The target was a BTB domain-containing protein from Anaeramoeba ignava.

Target sequence: MKRIYLNENENENEKDFIIERKEKQYKFPKLILIMRSELYRGMFLSVTEDKSNKVTDYSELSDKSFQIIEYWIYSNQIKDDIQITKRMIKSIKRGIDYFQLNQTNPNLSDLLIKKLNNQNYQEFQIKLQNQNQN

Starting binder sequence: MELTDEEKFDKILKILKKYYNKGIITFSALVDLFGFVLKMYFGPDKEKLKEIENEEELKAFVKEALKKYREENQ

Predicted complex (target, then binder):
Amino acid sequence: MKRIYLNENENENEKDFIIERKEKQYKFPKLILIMRSELYRGMFLSVTEDKSNKVTDYSELSDKSFQIIEYWIYSNQIKDDIQITKRMIKSIKRGIDYFQLNQTNPNLSDLLIKKLNNQNYQEFQIKLQNQNQN
Amino acid sequence: MELTDEEKFDKILKILKKYYNKGIITFSALVDLFGFVLKMYFGPDKEKLKEIENEEELKAFVKEALKKYREENQ
């Protein structure tokens, strides 16, 4: 499995759109946003802001939940080195609906459930190990 | 001059391949994004896209999908 390394120095010219959240800027290629999100696809096909390359995101997602979606947009994956909770999955599912993210196979919701189950399995194995040491 | 639908698809696919070659997207994302473009216009079998493991298989899949599209729209 190839790791994703976002080479910000070489890739900045390809990332021609800015999503602004709480004074942070997230840069994306417009084409990828159009293909992943019906919300942004509708915005880019509208004639109301013809030359705009920036939008403010008013979703109520936390930055951590948004960053999970951002990574998935580029990769179809959840980062191996993060921890998620059931509450975060519910938040991200609302984000899937808000951004109207296109389904993949496996889709983002399925990946989140698998990630949580793997975390729970690892915790269970540690608990069993500790019980056997009693 | 306006581009045909086929010419638009070809341009989109070339841009997505460029993003993959530059490391912006993963191969898994490339396959899904190609599938989305083709499904919008051709209805490709998404499970077969999941079985694609390299660029040669992807090119063959796209070629067959374009051939089917042309036959259905003559």

All structures and outcomes here were computed rather than measured, with each effect judged by comparing predicted interfaces.

## Candidate 1

Ile12Trp in the binder's first helix came with Gly23Pro and Glu47Lys in its loops. The starting design could not be placed reliably on the target, so the old residues had no assignable partners. The candidate ranked lower. Its own placement was just as uncertain, leaving no contacts to explain the drop.

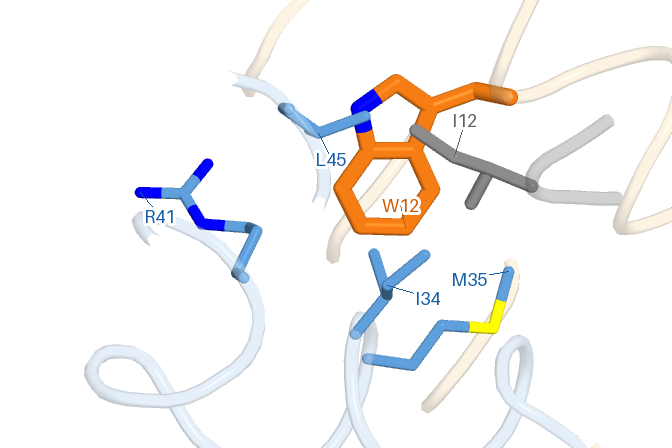
Ile12Trp with the old binder overlaid on the new pose, the old side chain gray, the new one orange, and target Ile34, Met35, Arg41 and Leu45 blue. These views use one predicted model apiece and draw its polar contacts as dashes; a bond that most other predictions lack is treated as absent in the text.

## Candidate 2

Leu33Asp and Phe36Leu altered the second helix, and Glu47Gln a loop, all at positions without known partners. Affinity was expected to fall. No dependable binding mode emerged, though trading leucine for a charged aspartate may have spoiled a useful hydrophobic surface.

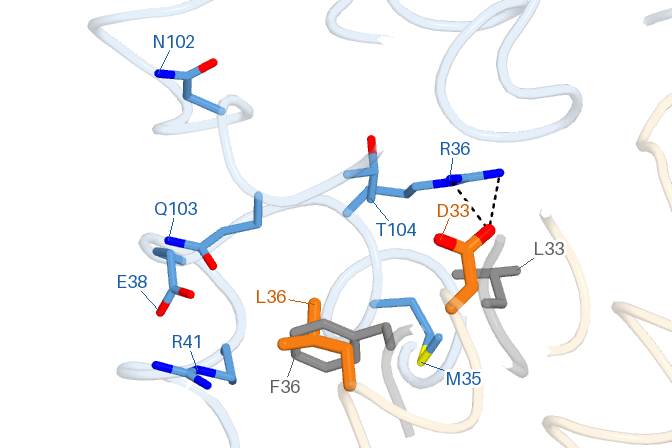
Leu33Asp and Phe36Leu, with target Met35, Arg36, Glu38 and Arg41.

## Candidate 3

Ile24Tyr and Ile25Phe made two loop residues aromatic, while Leu33Val shortened a side chain on the second helix. Their original contacts were unknown. This combination ranked below the start and remained unplaced, so the structure offered no reason.

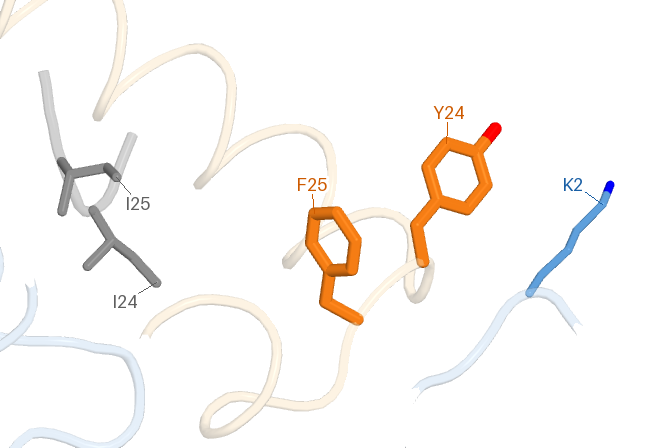
Ile24Tyr and Ile25Phe, with the old binder overlaid on the new pose and target Lys2 shown.

## Candidate 4

Ile12Thr and Leu16Met changed neighbouring turns of the first helix, still without assigned partners. The pair was expected to reduce affinity. Threonine offers less hydrophobic surface and methionine is more flexible, but without a trustworthy complex neither could be blamed.

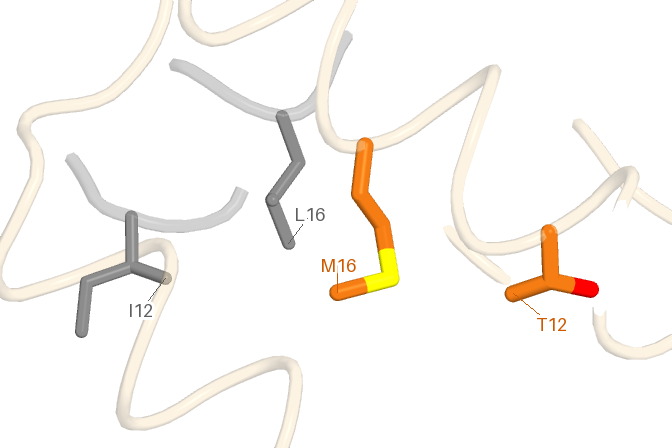
Ile12Thr and Leu16Met, with the old binder overlaid on the new pose and no target residue close enough to draw.

## Candidate 5

Tyr19Asp in the first helix accompanied the loop swaps Ile24Asn and Lys50Leu, again with no known contacts to lose. The ranking fell, and docking stayed uncertain. Putting small polar groups in place of a ring and an isoleucine may have removed surface the binder could have buried.

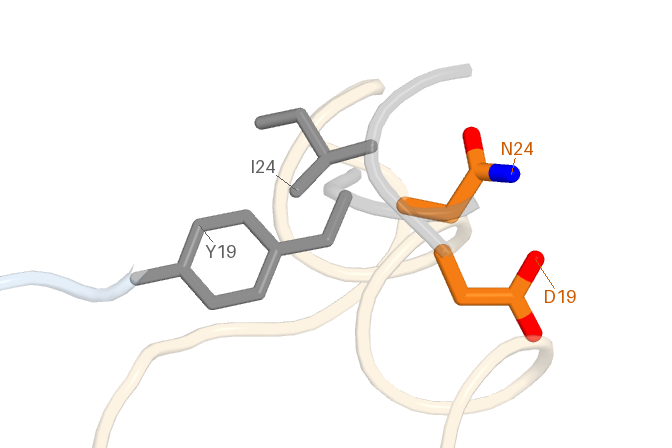
Tyr19Asp and Ile24Asn, with the old binder overlaid on the new pose and no target residue within drawing range.

## Candidate 6

Ile25Ala and Lys46Arg fell in loops, and Ala29Asp added a charge to the second helix. None of the old residues had an established partner. Predicted affinity declined, and the unresolved binding mode gave no clue why.

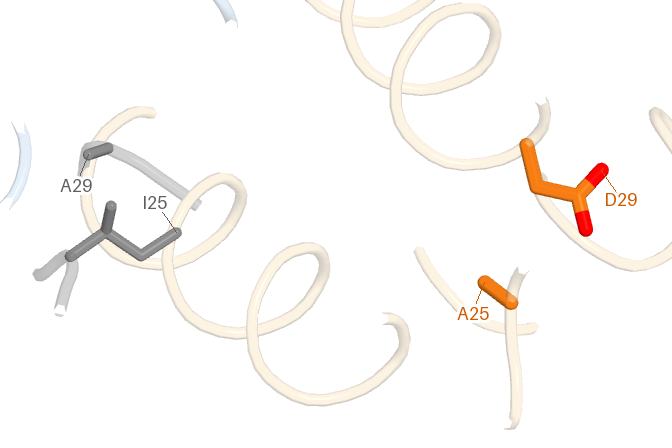
Ile25Ala and Ala29Asp, with the old binder overlaid on the new pose and no target residue near enough to show.

## Candidate 7

Tyr19Leu and Phe36Leu each removed a helical aromatic, while Gly23Ser and Ile24Phe remodelled the loop between those helices. The old contacts were again undefined. The candidate ranked lower and found no reliable position on the target, so the cause stayed open.

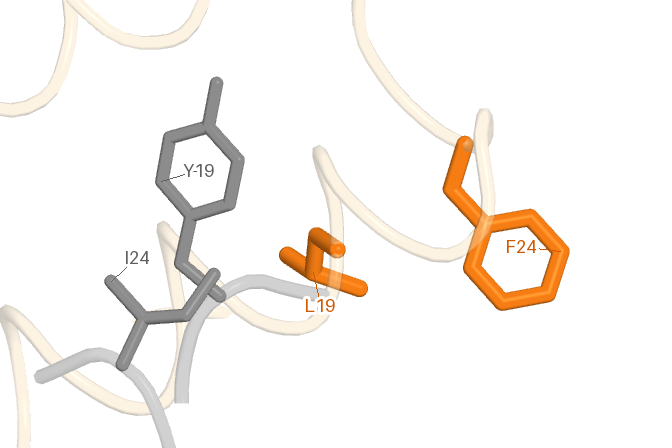
Tyr19Leu and Ile24Phe, with the old binder overlaid on the new pose and no target residue close enough to draw.

## Candidate 8

Ala29Lys and Val37Ile enlarged two residues of the second helix whose partners were unknown. Together they were expected to reduce affinity. The complex remained too uncertain to interpret, and the starting design was still the current lead.

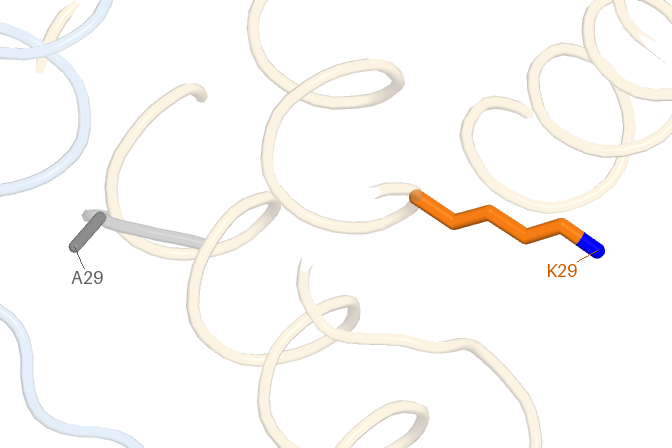
Ala29Lys, with the old binder overlaid on the new pose and no target residue within drawing range.

## Candidate 9

Met1Gln changed the binder's N-terminus, and Tyr19Trp enlarged a ring on the first helix, neither old residue having assignable contacts. This candidate ranked higher and became the current lead.

The binder now had a credible position, with Trp19 lying against target Pro29, Leu31 and Ile32, while Gln1 made no lasting contact. A broad indole suits such a hydrophobic patch and probably anchored the complex, although the swaps were not tested separately.

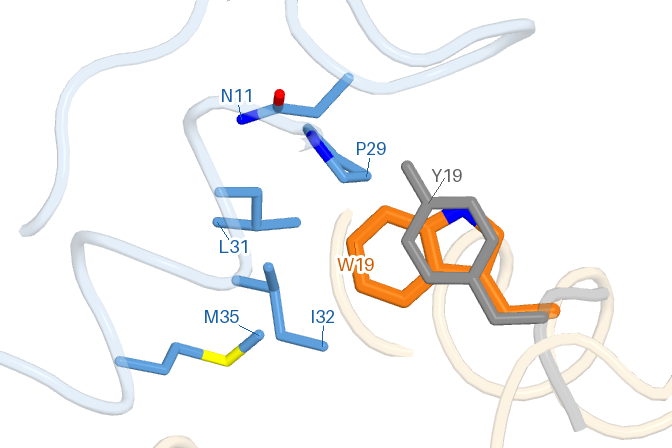
Tyr19Trp, with the old binder overlaid on the new pose and target Asn11, Pro29, Leu31, Ile32 and Met35 shown.

## Candidate 10

Ile12Tyr, Lys22Asn, Leu33Phe and Pro44Ala came together. Binder Ile12 had only grazed target Leu31, and Leu33 had rested against target Ile32, Met35 and Arg36; Lys22 and Pro44 had no steady partners. The set was expected to enhance affinity and was carried forward.

Tyr12 now pressed properly against Leu31, Phe33 kept the leucine's partners, and Asn22 and Ala44 stayed clear of the target. Fuller coverage of the hydrophobic surface by the rings was the likeliest explanation.

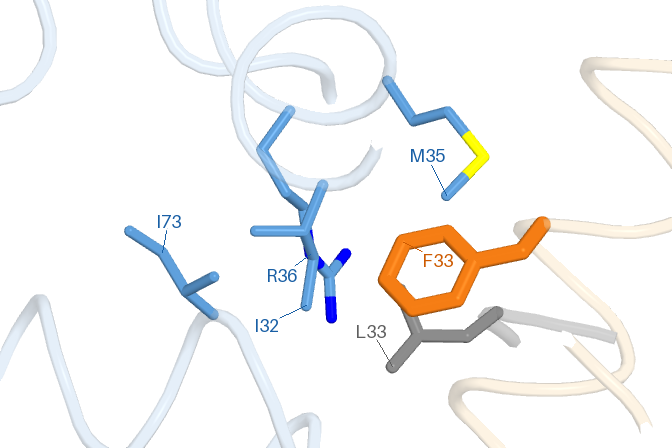
Leu33Phe, with target Ile32, Met35, Arg36 and Ile73.

## Candidate 11

Ile24Tyr, Ile25Met and Thr26Tyr rewrote the loop, alongside Asp32Asn in the second helix. Both isoleucines had leaned on target Tyr74. Thr26 had formed a backbone-to-backbone hydrogen bond with Tyr74, and had both touched target Ser75 and bonded to its backbone. Asp32 had hydrogen-bonded to target Asn76.

The candidate ranked far below the current lead and could no longer be placed reliably. Bulky tyrosines may have disrupted a loop that needed a close approach for backbone bonding, though no swap was isolated.

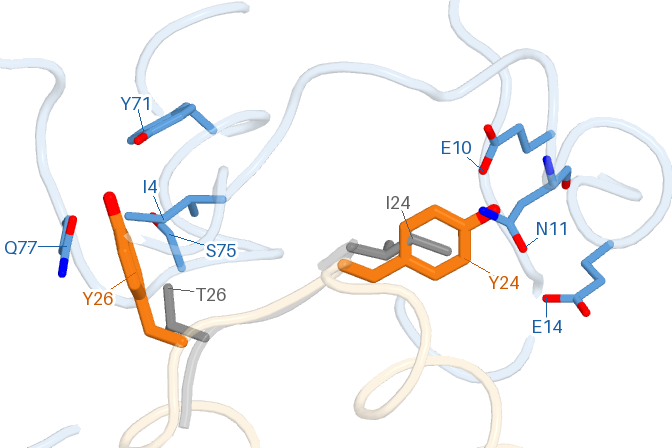
Ile24Tyr and Thr26Tyr overlaid on the earlier design's pose, with target residues including Glu14, Tyr71, Ser75 and Gln77.

## Candidate 12

Ser28Asp and Asp32Ser exchanged residue types along the second helix. Binder Ser28 had nestled against target Asn76, hydrogen-bonding through both backbone and side chain, and Asp32 had also bonded to Asn76. The exchange was expected to reduce affinity.

The binder shifted on the target. Ser32 preserved its bond, but Asp28 kept only the backbone one, suggesting that a carboxylate could not stand in for the small hydroxyl.

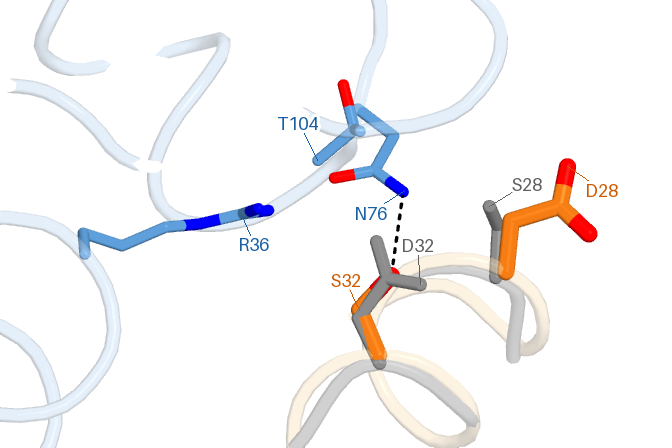
Ser28Asp and Asp32Ser, with target Arg36, Asn76 and Thr104.

## Candidate 13

Asp32Ser returned with Val37Leu and Met40Leu, all on the second helix. Asp32 had bonded to target Asn76, Val37 had brushed target Met35, and Met40 had lacked a steady partner. Ranking higher, this candidate took over as the current lead.

Ser32 retained the bond, Leu37 still only brushed Met35, and Leu40 lightly touched target Arg41. Elsewhere, binder Trp19 gained contact with target Glu12, while binder Phe36 lost Arg41. These small changes did not clearly explain the gain, but they made Ser28Asp the likelier liability in the previous candidate.

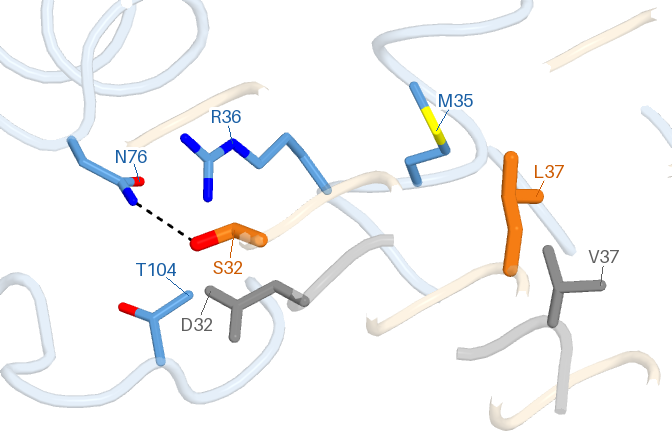
Asp32Ser and Val37Leu, with target Met35, Arg36, Asn76 and Thr104.

## Candidate 14

Tyr12Phe and Lys14Asp in the first helix joined Ile24Pro in the loop. Binder Tyr12 had lain against target Leu31 and Ile24 against target Tyr74, while Lys14 had no persistent contact. Predicted affinity dropped sharply, and the binding mode became uncertain again.

Proline restricts the backbone and may have distorted the loop beside Tyr74. The lost hydroxyl or the charge reversal could also have contributed.

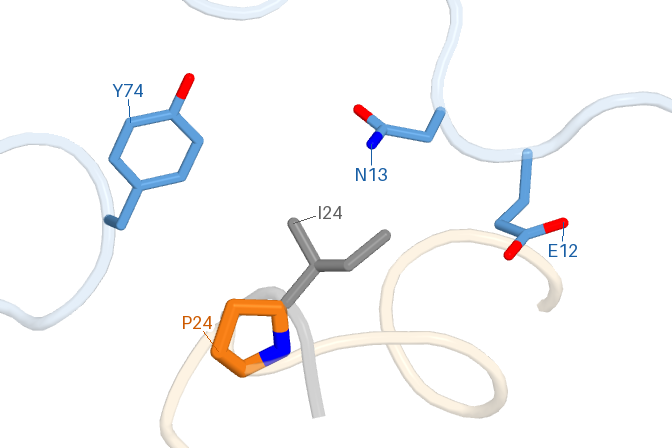
Ile24Pro overlaid on the earlier design's pose, with target Glu12, Asn13 and Tyr74.

## Candidate 15

Asp10Met, Ser32Tyr and Lys50Ser altered the first helix, second helix and a loop, respectively. Asp10 had no steady partner, Ser32 had bonded to target Asn76, and Lys50 had touched target Asn105. The swaps were expected to enhance affinity, giving a new current lead.

Tyr32 gave up Asn76, instead hydrogen-bonding to the backbone of target Met35 and resting against target Arg36 and Thr104. Met10 and Ser50 made no lasting contacts, and binder Lys18 and Trp19 lost theirs with target Glu12. Tyrosine's combination of a broad ring and a far-reaching hydroxyl probably outweighed those losses.

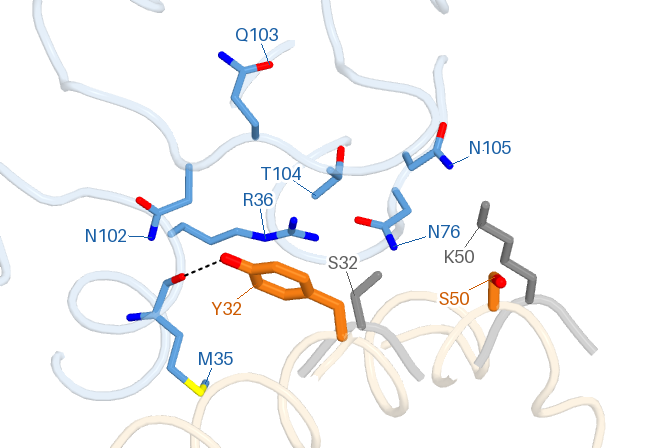
Ser32Tyr and Lys50Ser, with target Met35, Arg36, Asn76, Thr104 and Asn105 among the residues shown.

## Candidate 16

Leu13Phe, Ser28Asp and Ala65Arg placed a swap in each helix. Only Ser28 had engaged the target, through its close fit and hydrogen bonds with Asn76. The candidate ranked lower.

Phe13 and Arg65 found no steady partners. Asp28 stayed against Asn76 and kept the backbone bond, but again lost the side-chain bond, strengthening the inference that serine suited this position.

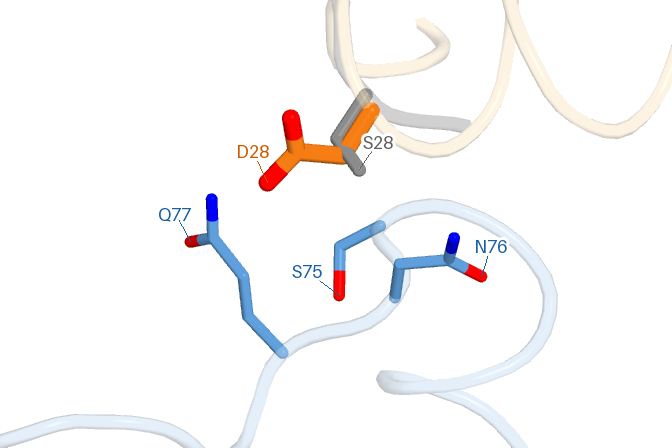
Ser28Asp, with target Ser75, Asn76 and Gln77.

## Candidate 17

Lys18Thr in the first helix, Ile24Met in the loop and Phe36Gln in the second helix were combined. Lys18 had no stable partner, Ile24 had leaned on target Tyr74, and Phe36 on target Met35. Affinity was expected to decrease, so the current lead stayed.

Thr18 grazed target Asn13, Met24 reached target Pro29 as well as Tyr74, and Gln36 still met Met35. Binder Leu40 and Tyr41 also settled against target Arg41 and Ile4, respectively. The added contacts did not explain the decline; perhaps polar glutamine covered Met35 less well than phenylalanine had.

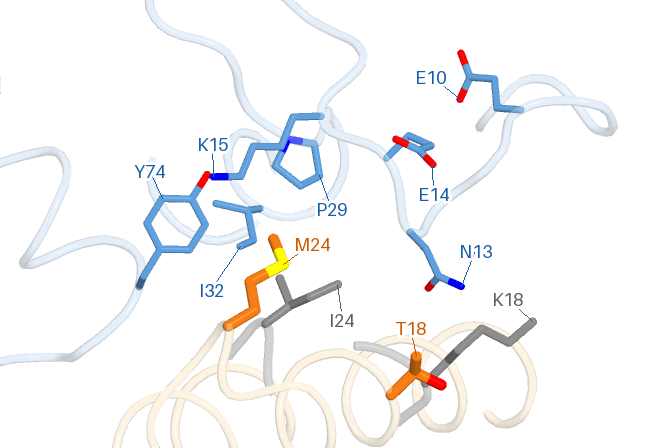
Lys18Thr and Ile24Met, with target residues including Asn13, Pro29, Ile32 and Tyr74.

## The resulting design

Candidate 15 was the best overall, ranking far above the start with a confidently predicted interface. It carried the swaps of candidates 9, 10, 13 and 15, with Tyr32 superseding Ser32.

Final binder sequence: QELTDEEKFMKYLKILKKWYNNGIITFSALVYFFGFLLKLYFGADKEKLSEIENEEELKAFVKEALKKYREENQ

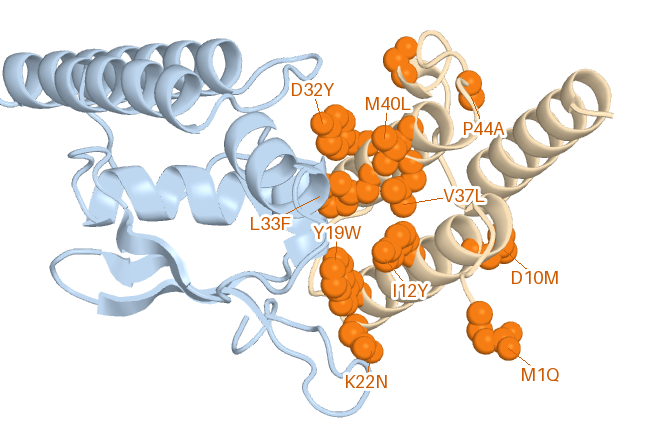
The whole final complex, with the target pale blue, the binder pale orange, and side chains differing from the start as orange spheres.

## What the target wants

The predictions favored broad hydrophobic coverage of target Pro29, Leu31, Ile32 and Met35. The binder's first helix supplied aromatic Tyr12 and Trp19 with aliphatic Leu16, and its second supplied Phe33, Phe36 and Leu37. Beside them, binder Tyr32 offered a ring to target Arg36 and Thr104 and a hydrogen bond to the Met35 backbone.

Along target Tyr74, Ser75 and Asn76, the predictions favored compact residues and hydrogen bonding. Binder Ile24 and Ile25 rested on Tyr74, Thr26 bonded to the target backbone, Ala29 fitted against Ser75, and Ser28 bonded to Asn76.

They argued against aromatics or proline in the binder's loop at positions 24 to 26, aspartate at 28, charge at 29, and smaller or more polar replacements at 12, 19, 33 and 36. Because every candidate combined swaps, these preferences remained inferences about individual positions.